Reading the interface of a minibinder for precorrin-2 dehydrogenase

The starting design is a 68-residue minibinder that sets three strands and their neighbouring loops against a largely helical surface of precorrin-2 dehydrogenase from Chloroflexota. Nothing here has been measured: the structures and the effects of mutations all come from a prediction model.

Target sequence: MAASVYPIYLTQVDGALAVVVGGGRVATRKVQGLLAVGARVRVVSPALTEALQAWAAADRVEWVARPYTSGDLKGALLAFAATDQRAVNAQVARDAARLGILCNVADAPEEGTFHVPAVARHEGLVVAVGSGGVDPGRSRRIRDEILRWLRERISA

Starting design: MEIYFPIINDQAQISSDNGHFYAAFYTGEKWLLFYREDEDGDIGSKLYEVDDLEELREAAREAVEANQ

Predicted complex (target, then binder):
């Protein structure tokens, strides 16, 4: 059953803190998207992918090189539970809820409070395609068609 | 070969007509170019480190052409 969603574009994220729990491929995708909009990013994980290591070495992210603890969400506007450990992701979701922090939970979207849709960006436009969590493949395919259409009709 | 290459907040998402994707980001000293599994998929292996945007454009073109 698709979740009921209220679509919004979150603004003023430049300089806002996002905490990403995890250092694998999923966490890397989340961090990439957050840096693209100018968020401050804290990554909590014992280990990082090559891309995340490069961002940490360049001081583009703050790396907390250990397992997650509940204090790690302090000050966050957004939290992302992006580990391969179910129990850690569930704990992040619970901690975020207790603190009133919006949380994305990569392996269990129903445990979080927001989704990250498929996004097309072109010439200052942002088009988001979501299905309430039920058909992300279709959302991505439609997003790709929309982006192609935008590129054909709106020049750089 | 047409390569879409906008830069937003020191990053670029690069795609080509042959179905290969790349992500690039600027570290404050150099551009790093990575292979990407699909449009917004996992970021894979680092392919190049280059000093400026002109070199990044050339590296991206070489990566795209190598996969024709």
């Amino acid at each position: 059953m698709a979740a009921s969603v209220y679509p919004i574009y979150l603004t003023q994220v430049d300089g806002a803190l996002a905490v990403v729990v995890g250092g694998g491929r999923v966490a890397t995708r989340k961090v990439q998207g957050l840096l693209a909009v100018g968020a401050r990013v804290r990554v909590v994980s014992p280990a990082l992918t090559e891309a995340l290591q490069a961002w940490a070495a360049a001081d583009r992210v703050e790396w907390v090189a250990r397992p997650y603890t509940s204090g790690d969400l302090k000050g966050a506007l957004l939290a992302f539970a992006a580990t391969d450990q179910r129990a850690v992701n569930a704990q992040v979701a619970r901690d975020a809820a207790r603190l009133g922090i919006l949380c994305n939970v990569a392996d269990a979207p129903e445990e979080g409070t927001f989704h990250v849709p498929a996004v097309a960006r072109h010439e200052g436009l942002v088009v988001a395609v979501g299905s309430g969590g039920v058909d992300p493949g279709r959302s991505r395919r439609i997003r790709d068609e929309i982006l192609r259409w935008l590129r054909e009709r709106i020049s750089a | 070969m047409e390569i879409y290459f906008p830069i937003i907040n020191d990053q670029a998402q690069i795609s080509s007509d042959n179905g290969h994707f790349y992500a690039a980001f600027y570290t404050g000293e150099k551009w790093l170019l990575f292979y990407r599994e699909d449009e917004d998929g996992d970021i894979g292996s680092k392919l190049y480190e280059v000093d400026d945007l002109e070199e990044l454009r050339e590296a991206a073109r070489e990566a795209v052409e190598a996969n024709q």

In the middle, the binder's Phe25 and Phe34 lie against the target helix carrying Glu50, Ala51, Ala54 and Trp55, while binder Gln11 and Arg36 hydrogen-bond to target Gln32. Around them, binder loops supply acids to target arginines: Asp10 to Arg60, Asp40 to Arg143, and Asp42 to Arg25 and Arg29. Each new design is built on, and compared with, the best so far, which I call the working design.

With D10R, predicted engagement of the target wanes. The binder's loop residue Asp10 forms a salt bridge with target Arg60, and arginine would turn that attraction into repulsion. This is a plausible cause, but the variant has no reliable pose in which to check it.

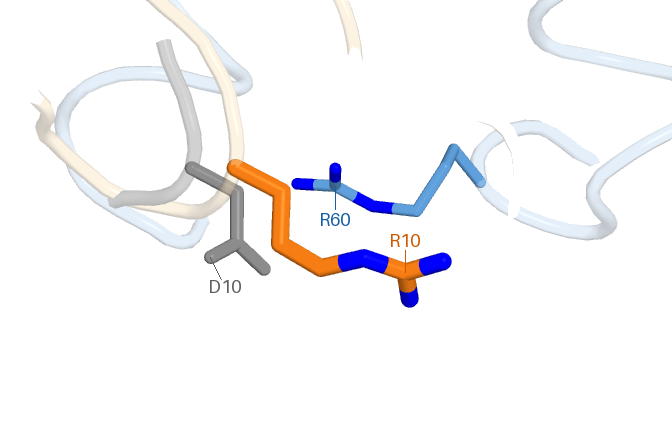
D10R beside target Arg60, with the old side chain in gray, the new one in orange and target residues in blue. These views use one predicted model apiece and draw its polar contacts as dashes; some don't hold up in repeat predictions, and the text doesn't count them.

Carrying F25L, the modelled complex appears less stable than the working design. Phe25, on the binder's second strand, rests on target Ala54 and Trp55. Leucine is still hydrophobic but smaller, so it may leave this patch underfilled. The model cannot place the variant with confidence.

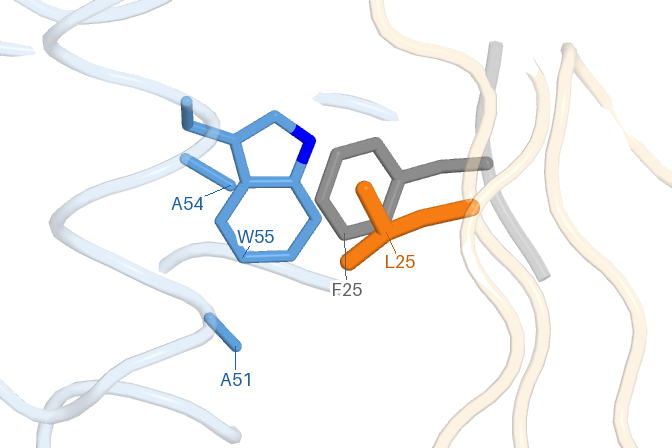
F25L with target Ala51, Ala54 and Trp55.

Against the working design, the N9M and D10E variant loses on predicted affinity. Binder Asn9 touches target Ala36 and hydrogen-bonds to its backbone, a bond methionine's side chain cannot donate. Glutamate keeps the charge facing target Arg60 but lengthens the reach. Either could be responsible, and no dependable pose emerges.

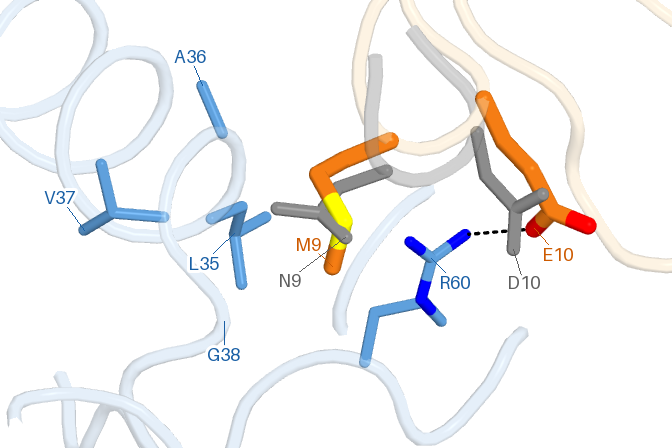
N9M and D10E near target Ala36 and Arg60.

The prediction for P6E with I8V comes out about level with the working design. In the binder's loop, Pro6 has no consistent partner, whereas Glu6 lies against target Arg121; position 8 only grazes target Ala36 either way. Binder Gln11 picks up target Leu35 but loses its hydrogen bonds to Gln32, and binder Asn9 stops packing on Ala36. Gains and losses may cancel, and neither mutation is kept.

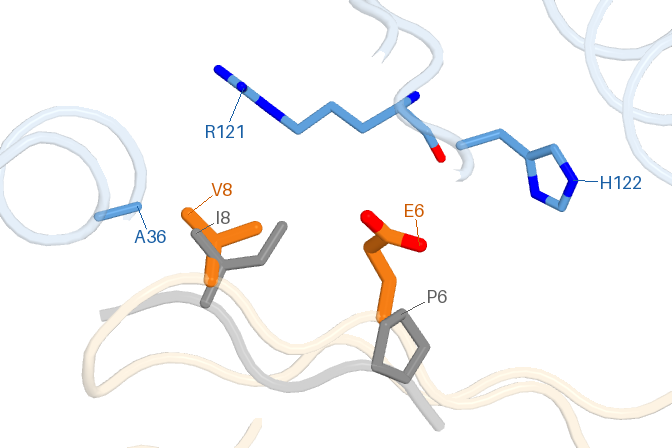
P6E and I8V with target Ala36, Arg121 and His122.

The Y4I and D10W variant is predicted to bind less avidly than the working design. Binder Tyr4 hydrogen-bonds to target His122 and leans on Arg151. Isoleucine lacks its ring and hydroxyl, and tryptophan cannot form the salt bridge to target Arg60. With the pose uncertain, I cannot divide the blame.

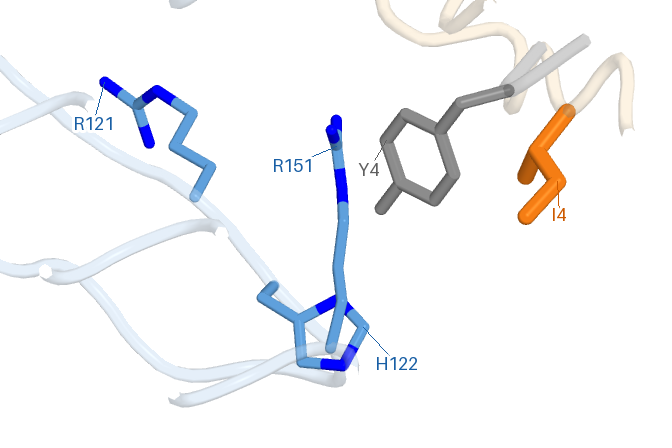
Y4I with target Arg121, His122 and Arg151.

For D42E, the computed strength of binding shrinks. The binder's loop residue Asp42 packs against target Arg25 and forms salt bridges with it and Arg29. Charge is conserved, so I infer that the shorter side chain positions its carboxylate better, although there is no trustworthy pose to confirm it.

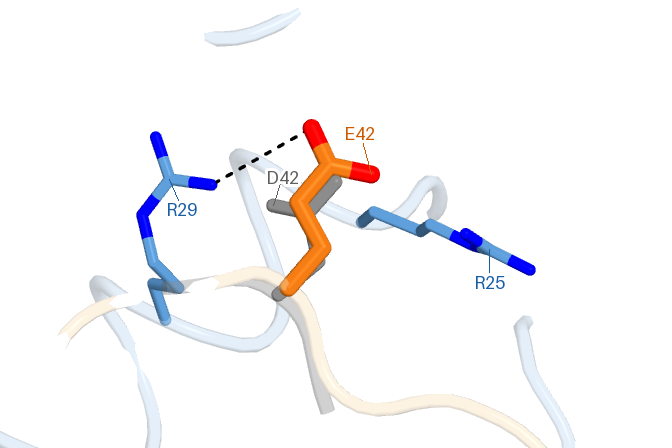
D42E beside target Arg25 and Arg29.

With Q11H and D42H together, predicted engagement falls off. Gln11, on the binder's first strand, hydrogen-bonds to the side chain and backbone of target Gln32 and touches Ala36. Histidine changes that geometry, and at position 42 it removes the acid facing target Arg25 and Arg29. Either could matter; the model settles on no clear arrangement.

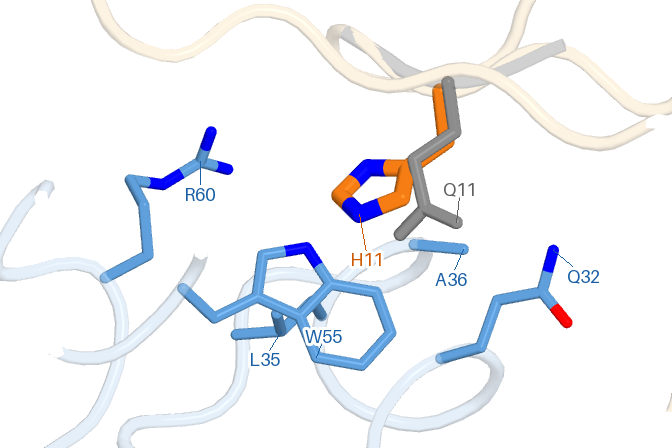
Q11H with target Gln32, Leu35 and Ala36.

Carrying N9K and D10S, the predicted complex looks less stable than the working design. Lysine replaces the binder amide that bonds to the backbone of target Ala36, and serine gives up the salt bridge to Arg60. A more positive loop may suit that arginine poorly, but again the placement is unreliable. The starting sequence remains the working design.

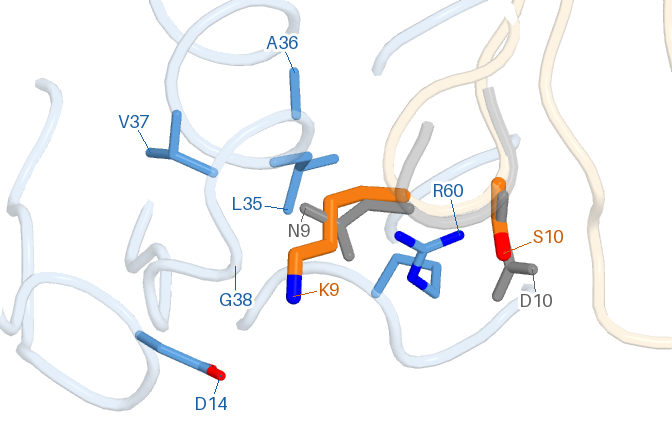
N9K and D10S near target Ala36, Gly38 and Arg60.

Against the working design, A23F with F25L wins on predicted affinity. Ala23, on the binder's second strand, has no regular contact, but Phe23 reaches target Gln32 and Trp55. Leu25 keeps Trp55 and touches Ala51 in place of Ala54. Since F25L alone does worse, the new ring evidently makes the difference, probably by restoring aromatic packing on the tryptophan. Whether leucine helps beside it is untested. Both mutations are carried forward.

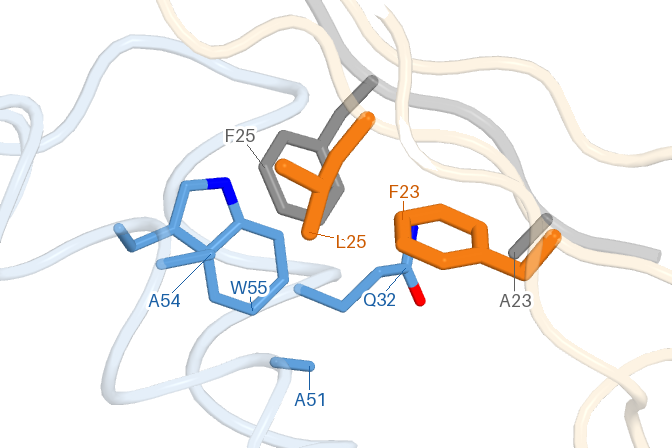
A23F and F25L with target Gln32, Ala51, Ala54 and Trp55.

The prediction for E39Y places it above the working design. The binder's loop residue Glu39 only brushes target Asp144, Leu147 and Arg151, whereas Tyr39 packs against Arg143 and Leu147. An aromatic ring suits a leucine and the aliphatic stem of an arginine, and removing an acid near Asp144 may also help. Tyr39 joins the working design.

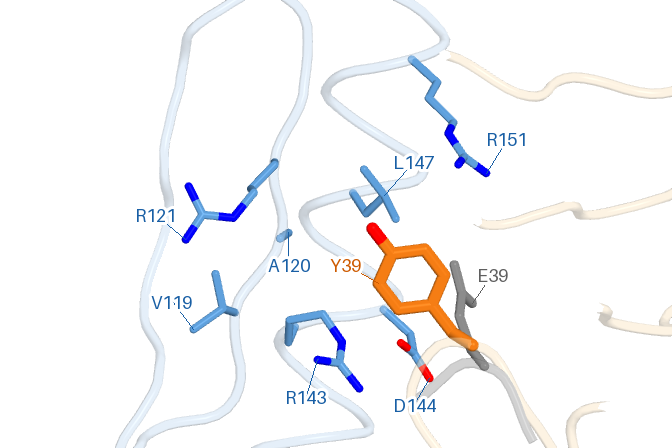
E39Y with target Arg143, Asp144, Leu147 and Arg151.

The Q11T and T27V variant is expected to bind far less avidly than the working design. Binder Thr11 touches target Leu35 but gives up Gln11's hydrogen bonds to Gln32 and its packing on Ala36. In a binder loop, Val27 packs on target Ala58 and Arg60, where threonine just skims Ala58. Arg60 gains contacts with binder Leu25 and the backbones of Asn9 and Tyr26, but loses its salt bridge to Asp10. Binder Leu25 and Phe34 also leave target Ala51 and Glu50, respectively. Threonine may be too short to replace what glutamine provides, though the mutations are not separated.

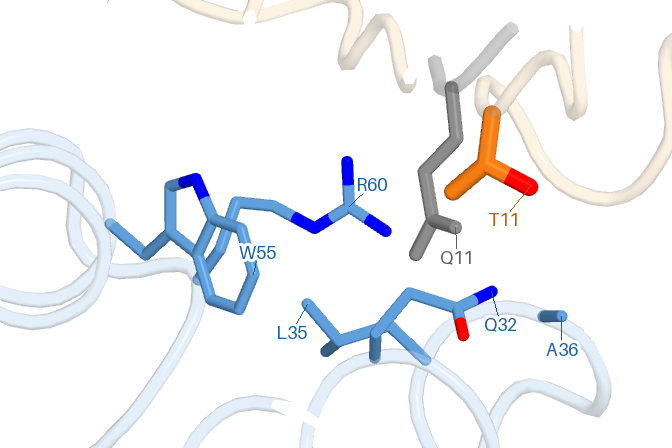
Q11T with target Gln32, Leu35, Ala36 and Arg60.

For L25A, predicted binding strength drops sharply. Binder Leu25 spans target Ala51 and Trp55; alanine reaches only the tryptophan, and binder Phe34 loses contact with target Glu50. Even with Phe23 alongside, the position seems to need hydrophobic bulk.

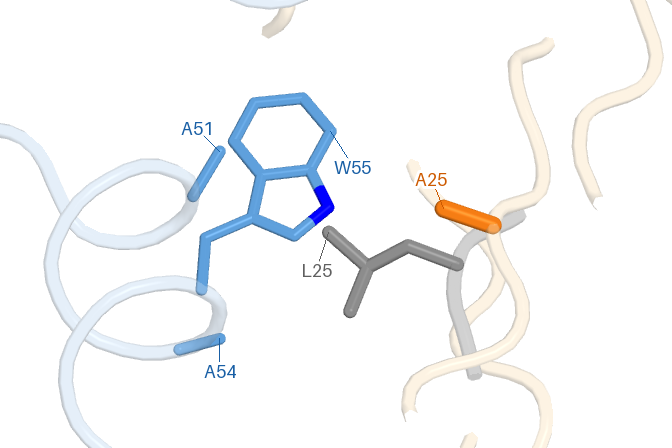
L25A with target Ala51, Ala54 and Trp55.

With Q11L and R36Q, predicted engagement intensifies. Binder Leu11 trades the hydrogen bonds to target Gln32 for packing across both Leu35 and Ala36, a natural fit for a nonpolar side chain. On the binder's third strand, Gln36 keeps Arg36's hydrogen bond to Gln32 while shedding a positive charge near an arginine-rich surface. Either mutation could supply the gain.

Elsewhere, binder Asn9 stops packing on target Ala36, Leu25 moves from target Ala51 to Arg60, and Arg60 exchanges the Asp10 salt bridge for backbone hydrogen bonds with binder Asn9 and Tyr26. Much the same shift accompanies Q11T with T27V, so it cannot by itself explain the improvement. Q11L and R36Q both enter the working design.

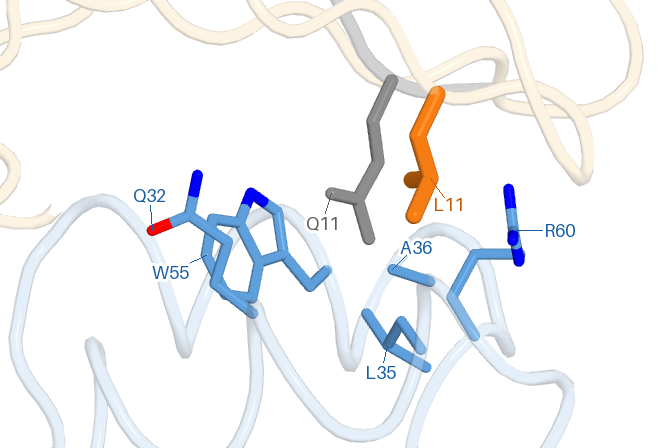
Q11L with target Gln32, Leu35, Ala36 and Arg60.

Carrying S15A and L25E, the modelled complex appears much less stable than the working design, and has no convincing pose. Ser15, on the binder's first strand, hydrogen-bonds to target Arg151, which alanine's side chain cannot do. Binder Leu25 now lies on target Trp55 and Arg60. Glutamate might suit the arginine, but a charge against the tryptophan is probably costly. Both changes are suspects.

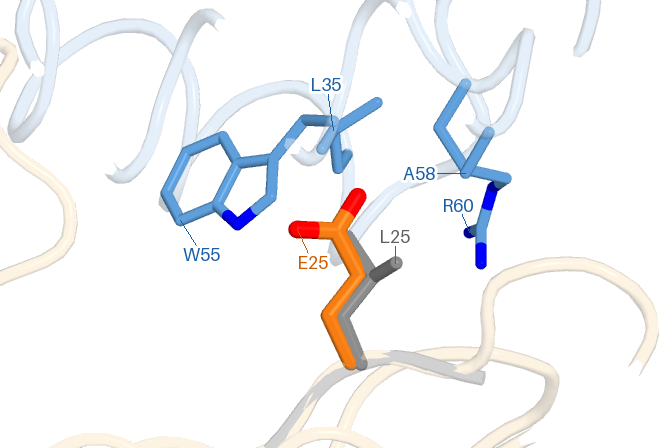
L25E, laid onto the earlier design's pose, with target Leu35, Trp55, Ala58 and Arg60.

Against the working design, L25P loses heavily on predicted affinity. Proline still touches target Trp55 but no longer Arg60, and binder Phe34 slips from Trp55 to Glu50. Besides reaching less far than leucine, proline lacks a backbone NH and fits strands poorly, so it may distort the binder's sheet.

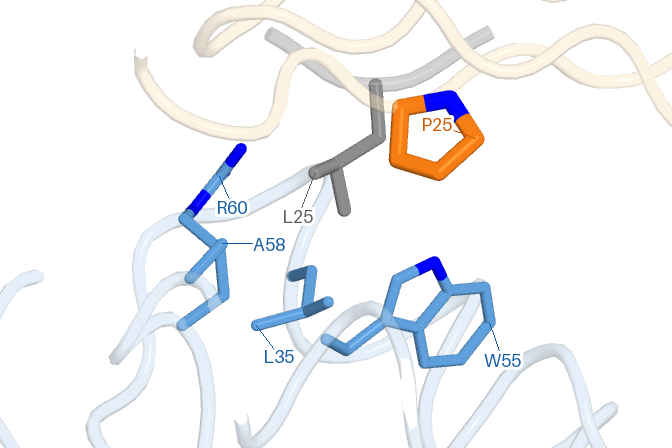
L25P with target Leu35, Trp55, Ala58 and Arg60.

The prediction for D10R with S15E puts it far below the working design. Binder Glu15 replaces serine's hydrogen bond to target Arg151 with a salt bridge, and binder Asn9 regains its packing on target Ala36. But where Asp10 only skirts target Arg60, Arg10 brings a like charge close. Repulsion is the likelier culprit, since D10R alone hurts the starting design, though S15E is never tested separately. Neither is kept.

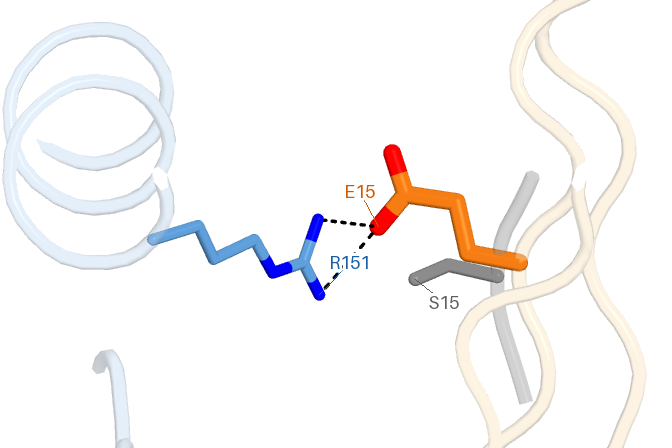
S15E beside target Arg151.

The best design overall carries Q11L, A23F, F25L, R36Q and E39Y. It is predicted to bind far better than the start, with a confidently modelled interface.

Final design: MEIYFPIINDLAQISSDNGHFYFALYTGEKWLLFYQEDYDGDIGSKLYEVDDLEELREAAREAVEANQ

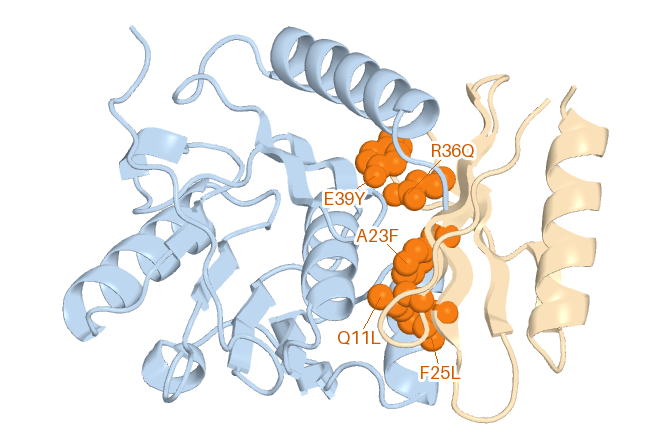
The final complex, with the target in pale blue, the binder in pale orange and side chains that differ from the start as orange spheres.

What the predictions favor for this target is a well-filled hydrophobic centre. Target Trp55 is covered by binder Phe23, Leu25, Phe34 and Ile43, with an aromatic ring at 23 and a sizeable nonpolar residue at 25. Leucine at binder position 11, over target Leu35 and Ala36, does well in company with a glutamine at 36 that bonds to target Gln32. Tyrosine at binder position 39 lies against target Ala120, Arg143 and Leu147, and hydrogen-bonds to the backbone of Arg121.

Around the rim, the predictions favor keeping the short aspartate at binder position 42 for target Arg25 and Arg29. The best design also retains Asp40 for target Arg143, Tyr4 and Ser15 for Arg151, and Asn9 for the Ala36 backbone, though none is tested alone. The things to avoid are a positive charge at binder position 10 beside target Arg60, a longer acid at 42, and alanine, proline or probably a charged side chain at 25.